Engineer: How does a binder cover exposed aromatic rings while also satisfying the polar and charged groups around them? That is the problem at this site on a carboxypeptidase-like regulatory domain-containing protein from Hymenobacteraceae.

The target, possibly one domain of that protein: MVVRLLFVFLVTLLTTSTYGQTKVLTGRTIDEHFQPLSNAAIHTIDSTFTTRADEDGYFRIEVPVNTSKLVAWYVGLETDTFNIESKCYINMLLLDDIKIEFQTVEEAKKFDKKRKKHKKPLYKEAIKKGILKEEKFCS

The starting 73-residue minibinder: NLREILRIMEKIAYALREYLLERGVLNPEKEDNYEYYLSKMDELSEEDREAIKIYFALRKKYRKLKIIERALQ

Backbone model:
Amino acid sequence: MVVRLLFVFLVTLLTTSTYGQTKVLTGRTIDEHFQPLSNAAIHTIDSTFTTRADEDGYFRIEVPVNTSKLVAWYVGLETDTFNIESKCYINMLLLDDIKIEFQTVEEAKKFDKKRKKHKKPLYKEAIKKGILKEEKFCS
Amino acid sequence: NLREILRIMEKIAYALREYLLERGVLNPEKEDNYEYYLSKMDELSEEDREAIKIYFALRKKYRKLKIIERALQ
Repeated sequence: MVVRLLFVFLVTLLTTSTYGQTKVLTGRTIDEHFQPLSNAAIHTIDSTFTTRADEDGYFRIEVPVNTSKLVAWYVGLETDTFNIESKCYINMLLLDDIKIEFQTVEEAKKFDKKRKKHKKPLYKEAIKKGILKEEKFCS
Repeated sequence: NLREILRIMEKIAYALREYLLERGVLNPEKEDNYEYYLSKMDELSEEDREAIKIYFALRKKYRKLKIIERALQ
């Protein structure tokens, strides 16, 4: 009876040795109209670690320490990838998926290039309005 | 009301996306690229073809309704 309890205890100890290899990332997801993306999907590239943003667009995800990118998805918006770098708080601004409205790939590419130049001013404006906060580096 | 309709559409879109990703039908690098799936329709089962079509139709309708919702605010 005691030997079986020691065996279970030893097996339990062996299974706990890997938990020190993750990091927690937080942030907020919004669209280009500064609206929060309620229930947006945030995940690793291979989707093995995933979470959903809350009603106000805030998210918390625990991922392996070697994770370098997160994907954010929201219905009707362009899916985008965000570099983690040394950040622990990440701003995620998603643009409308306008490719649905264009008839040719060439036309869509030209408009998309122009539109992506506007992301940086949008991030600055959102921070100035208090909708987003400055990203935080914690490594 | 329109907000409620949009919330229902969000839930359906999430479920359908997760289903299509799990089945390997939706390519995570091409999630937004309908043209990619049009070129591969003959390689998909009838069920998977319909599911992909519904997924993109839902995304398109959702975006149109979202524009209307913003205009009403």

Analyst: Every structure and binding effect here is computed, not measured. The binder's first and third helices meet target Trp73, Tyr74 and Val75, while third-helix arginines pair with acidic target residues, including Asp96 and Asp97. Each round starts from the best design so far, the reference, and is compared with it.

Engineer: How should the swap R17L rank?

Analyst: Far below the reference, by prediction. Arg17, in the binder's first helix, hydrogen-bonds to target His43 and rests against Trp73. Leucine cannot make that bond, which may be the cause, but the variant has no reliable modelled placement.

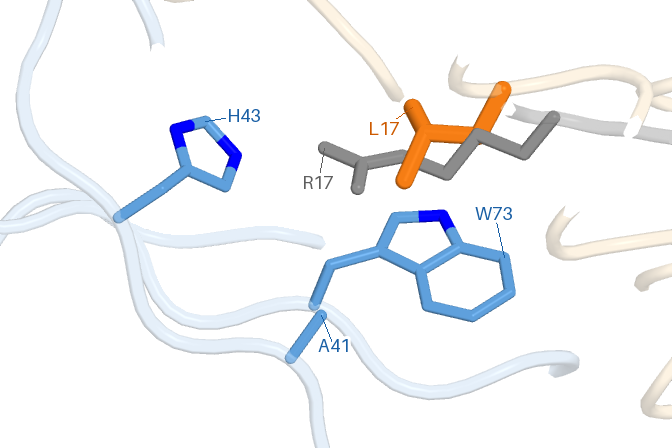
R17L, with the old side chain gray, the new one orange, and target Ala41, His43 and Trp73 blue. Here and below, any dashes link polar atoms that lie close in one sampled model; the text follows the consensus of the predictions, so the two can differ.

Engineer: What happens to binding with E31D?

Analyst: Predicted binding increases, so the swap is kept. In the binder's loop, Glu31 only grazes target Trp73 and Thr79, whereas aspartate sits against Thr79 and hydrogen-bonds to it. The shorter chain probably positions the same acidic group better.

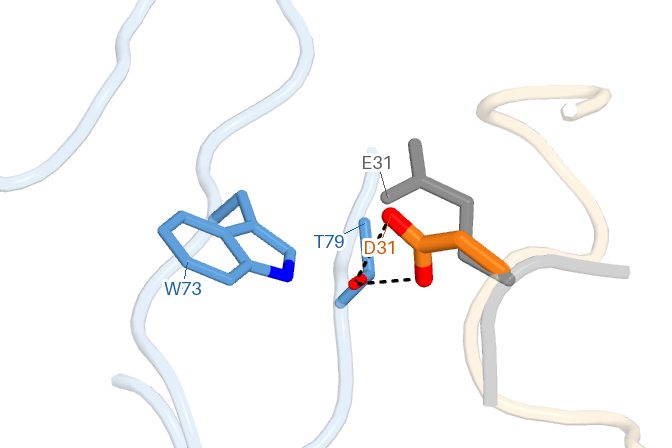
E31D beside target Trp73 and Thr79.

Engineer: Is binding worse or better with R17Y?

Analyst: Better, the prediction says, and this becomes the reference. Tyrosine preserves the hydrogen bond to target His43 and the contact with Trp73, and adds packing against His43. A ring with a polar tip seems to suit both neighbours.

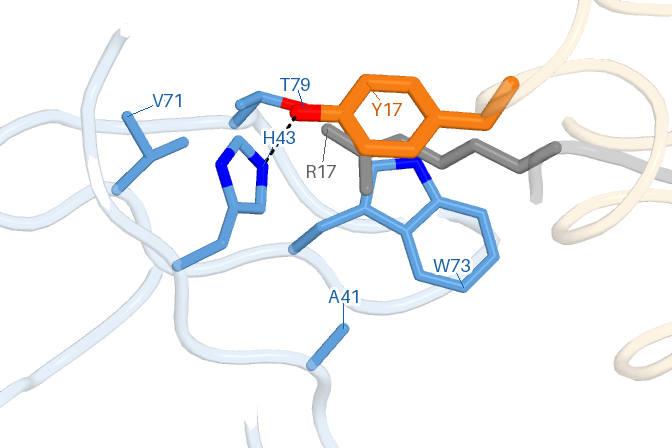
R17Y with target His43, Val71 and Trp73.

Engineer: Where does A13G+N33P+S45E+L58T rank?

Analyst: Above the reference in predicted binding, so all four carry forward. Binder Ala13 lies against target Trp73 and Val75, while glycine just brushes Trp73. Binder Thr58 grazes target Val75, and loop positions 33 and 45 make no lasting contact either way. Elsewhere, binder Glu10, Tyr55 and Arg59 gain packing. The helices may settle more snugly, but no single swap can take the credit.

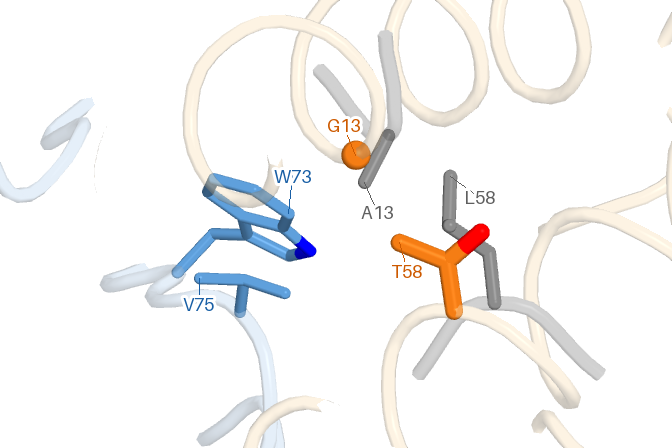
A13G and L58T near target Trp73 and Val75.

Engineer: Suppose Y14D goes in. What does binding do?

Analyst: It is predicted to decrease. First-helix Tyr14 lies against target Ala41, Arg52 and Trp73. Aspartate instead forms a salt bridge with Arg52 and a hydrogen bond to target Asn39, which apparently do not repay the lost ring packing.

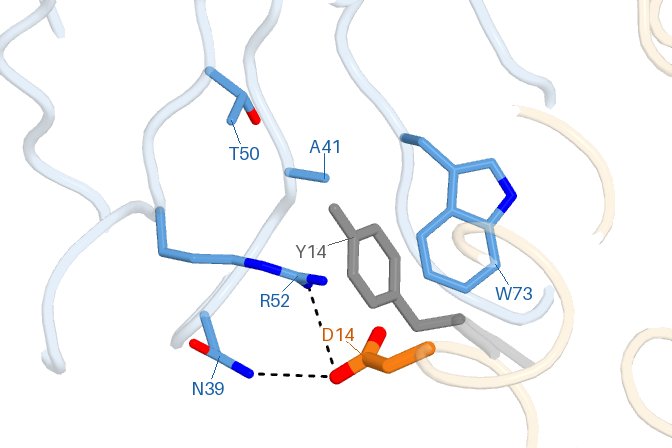
Y14D among target Asn39, Ala41, Arg52 and Trp73.

Engineer: Does Y37V+K60W+Y62L+R63Y make binding worse or better?

Analyst: Far worse, as modelled, with no dependable pose. In the reference, binder Tyr62 hydrogen-bonds to target Tyr74, binder Lys60 touches target Ile100 and Glu101, and binder Arg63 pairs with that glutamate. Binder Tyr37 has no stable contact. Disrupting the third helix's contacts is a plausible cause, though the swaps cannot be separated.

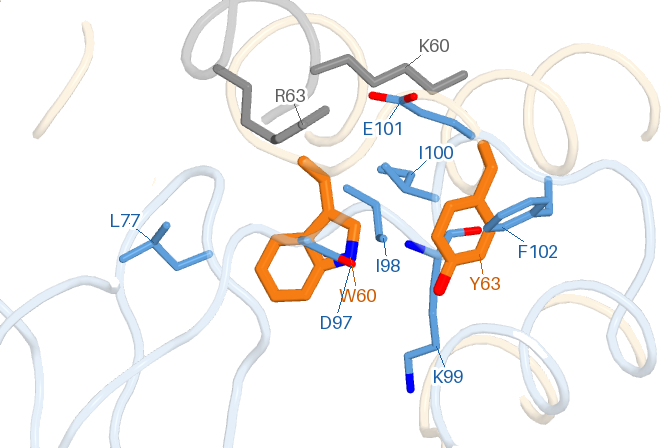
R63Y and K60W, overlaid on the earlier pose, with target Asp97, Ile100 and Glu101.

Engineer: How does I67K compare?

Analyst: About level with the reference in the predictions, and it is not kept. Neither side chain at this third-helix position steadily touches the target, which may explain the indifference.

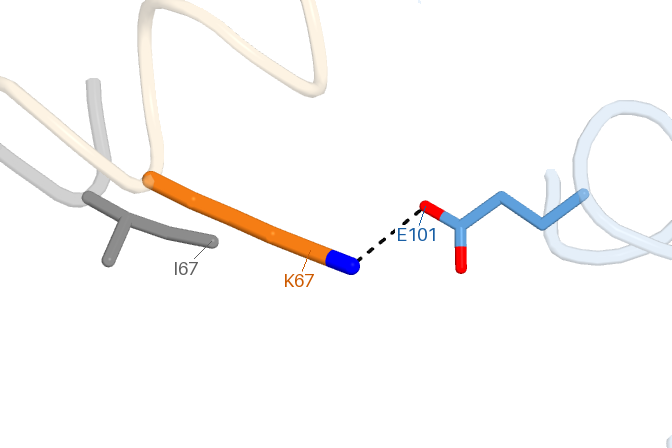
I67K with target Glu101.

Engineer: What happens with Y17F+D32N+Y34L+L38D?

Analyst: Expected binding drops sharply. Binder Phe17 keeps the ring packing but loses the bond to target His43. In the second helix, position 34 shifts from target Lys99 to Thr104 and Val105, and position 38 nearly lets go of Val105. Binder position 32 stays peripheral. The missing hydroxyl is one suspect among several.

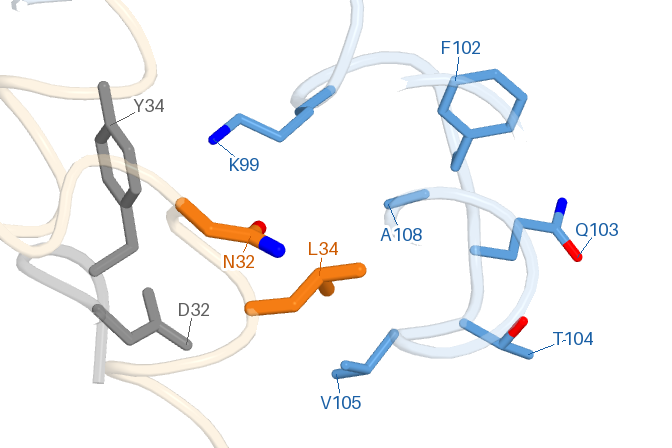
Y34L and D32N, with the old binder overlaid on the new pose, near target Lys99, Thr104, Val105 and Ala108.

Engineer: Worse or better with G13A+E29L+Y37Q+R63E?

Analyst: Much worse, by prediction. Binder Arg63 forms a salt bridge with target Glu101, whereas glutamate puts negative charge near target Asp96. Binder Ala13 regains its packing, Leu29 still meets target Ile45, and binder Gln37 bonds to the backbone of target Ile100. Repulsion may outweigh the gains, but the charge reversal is not isolated.

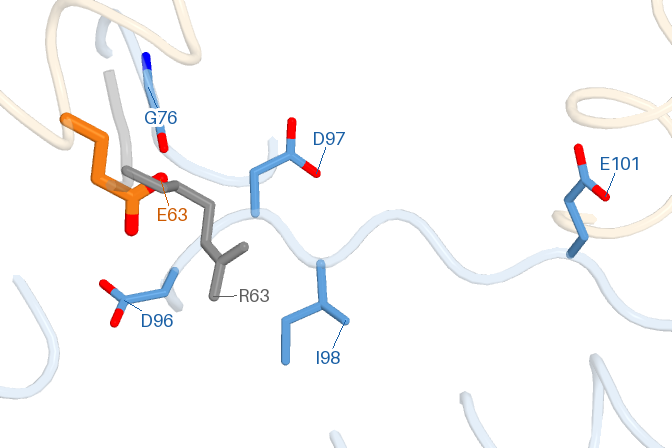
R63E near target Asp96, Asp97 and Glu101.

Engineer: Where should Y62F be placed?

Analyst: Roughly level in computed binding, so tyrosine stays. Phenylalanine loses the hydrogen bond to target Tyr74 but still presses against Tyr74 and Val75, suggesting that this third-helix hydroxyl adds little.

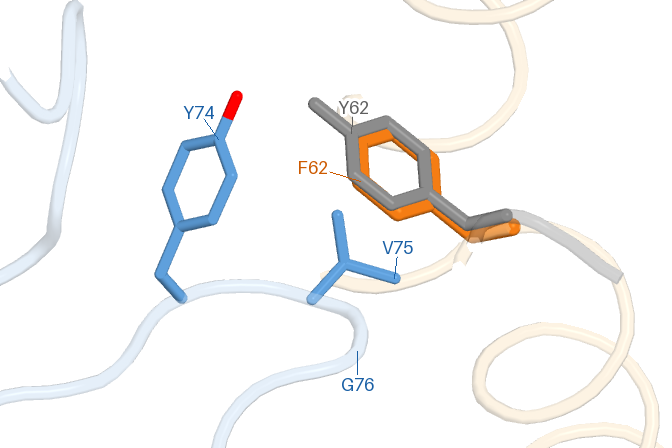
Y62F beside target Tyr74, Val75 and Gly76.

Engineer: How does binding respond to G13D+L21H+E29R+Y34R?

Analyst: It is predicted to fall steeply, with no trustworthy pose. In the reference, binder Gly13 and Leu21 skim target Trp73 and His43 respectively, while binder Glu29 and Tyr34 meet target Ile45 and Lys99. A charge crowded beside the tryptophan could be costly, but the contacts cannot identify the cause.

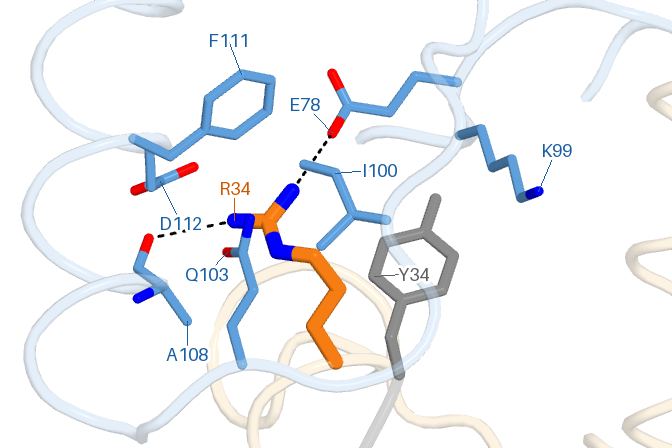
Y34R with target Glu78, Lys99 and Ile100.

Engineer: Is Y17F alone worse or better?

Analyst: Worse, the prediction suggests. The ring still lies against target His43 and Trp73, but the hydrogen bond to His43 disappears. This hydroxyl, unlike that of binder Tyr62, seems to matter. The earlier combination containing Y17F falls further, so its other swaps probably cost something too.

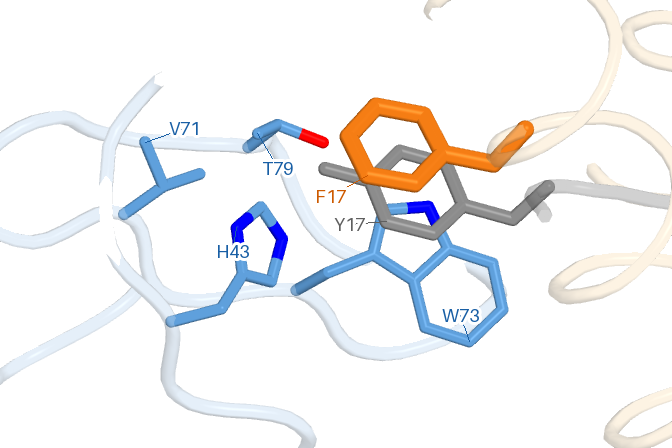
Y17F beside target His43 and Trp73.

Engineer: How should L38R rank?

Analyst: About level, as computed, and the reference stands. Binder Leu38 leans on target Val105, while arginine finds no consistent partner. That second-helix contact appears dispensable.

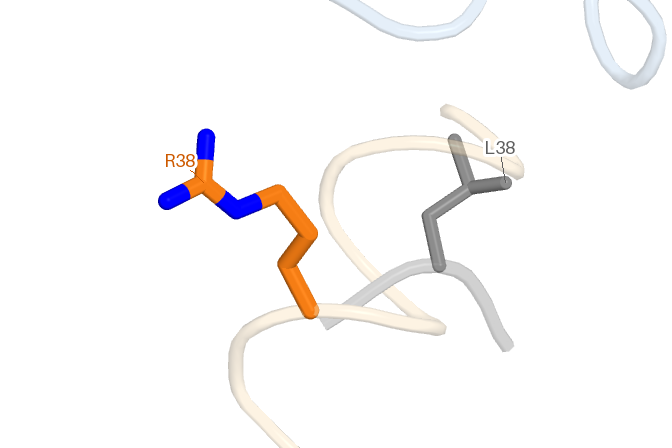
L38R, with the old binder overlaid on the new pose and no target residue near enough to draw.

Engineer: If R59H is introduced, what happens?

Analyst: Predicted binding decreases greatly, and no convincing pose emerges. Binder Arg59 touches target Gly76, hydrogen-bonds to the Leu77 backbone and forms a salt bridge with Asp97. Histidine, shorter and mostly neutral, probably cannot span those partners.

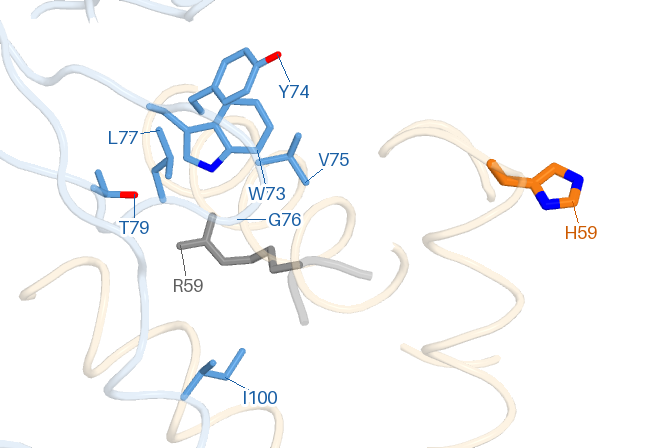
R59H, overlaid on the earlier pose, with target Val75, Gly76 and Leu77.

Engineer: Does binding get worse or better with D32L?

Analyst: Better, as modelled, making a new reference. Binder Asp32 only skims target Val105 and Lys109, and leucine has no lasting contact, so direct contacts do not explain it. The loop may sit differently, since binder Glu29 gains packing with target Thr81, and binder Asp31 gains packing and a backbone hydrogen bond with target Thr79.

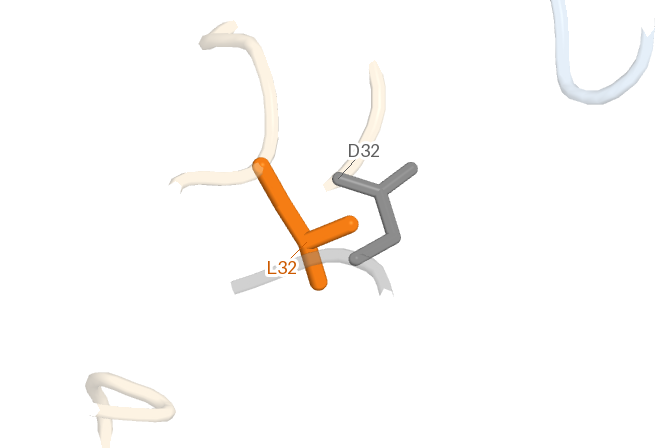
D32L, with the old binder overlaid on the new pose and no target residue within drawing range.

Engineer: Where does K60H stand?

Analyst: About level in predicted binding, so lysine remains. Binder Lys60 now hardly reaches target Ile100, and histidine makes no steady contact, so there seems little to lose.

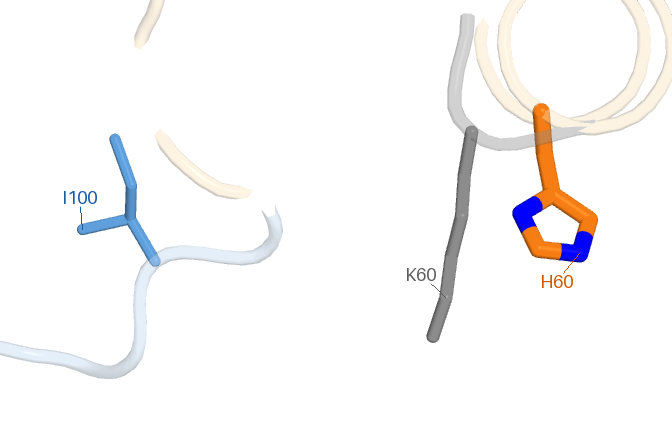
K60H near target Ile100.

Engineer: What does Y14A+Y17R+P33N+K53I do to binding?

Analyst: Computed binding falls a long way. Binder Ala14 retains contact with target Trp73 but loses Ala41 and Arg52. Binder Arg17 still bonds to target His43 but gives up the packing against it. Binder positions 33 and 53 have no stable contact before or after. Losing both rings is the likely cause, consistent with the single swaps at those positions.

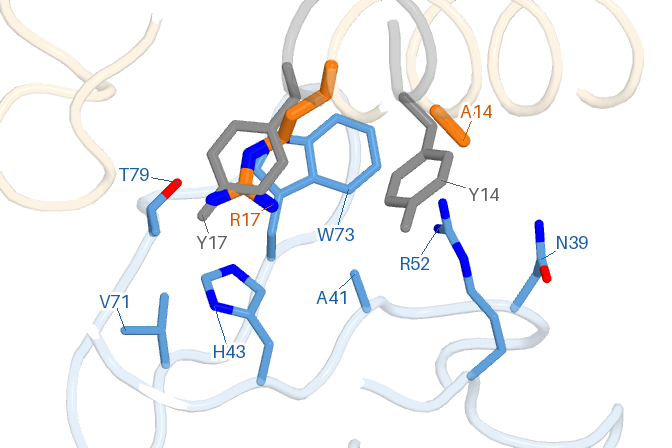
Y17R and Y14A with target Ala41, His43, Arg52 and Trp73.

Engineer: Which design is best overall?

Analyst: The one carrying A13G+R17Y+E31D+D32L+N33P+S45E+L58T. It is predicted to bind far better than the start, with a confidently modelled interface.

Its sequence: NLREILRIMEKIGYALYEYLLERGVLNPEKDLPYEYYLSKMDELEEEDREAIKIYFATRKKYRKLKIIERALQ

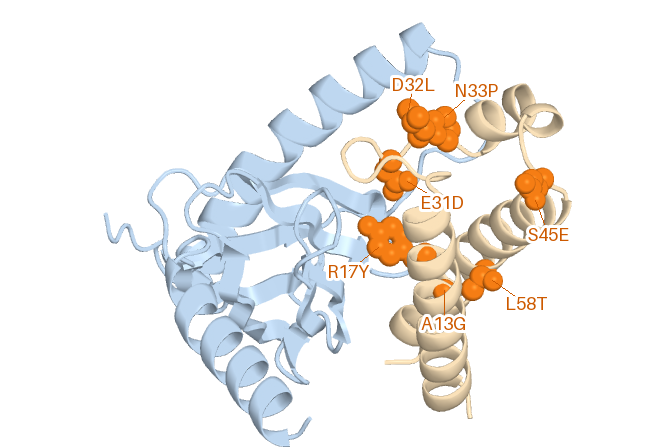
The whole final complex, with the target pale blue, the binder pale orange and side chains that differ from the start as orange spheres.

Engineer: What does this target want from a binder?

Analyst: The predictions favor first-helix rings around target Trp73: tyrosine at binder position 14 for broad packing, and at 17 for packing plus a hydrogen bond to target His43. In the binder's loop they favor Asp31, which meets target Thr79, and Leu32, whose benefit seems indirect. Binder Gly13, Pro33, Glu45 and Thr58 are supported only as a set.

On the third helix they favor arginine at 59, reaching the target's Leu77 backbone and Asp97, and accept tyrosine or phenylalanine at 62. Binder Arg63 and Arg70 also face the acidic patch, and binder Glu10 pairs with target Arg52, though none of these three is tested alone. Binder positions 38, 60 and 67 each tolerate the single swap tried.

The predictions argue against trading the ring at 14 for a small acid, removing the hydrogen-bonding group at 17, replacing Arg59 with a shorter, mostly neutral residue and, less certainly, putting negative charge at 63.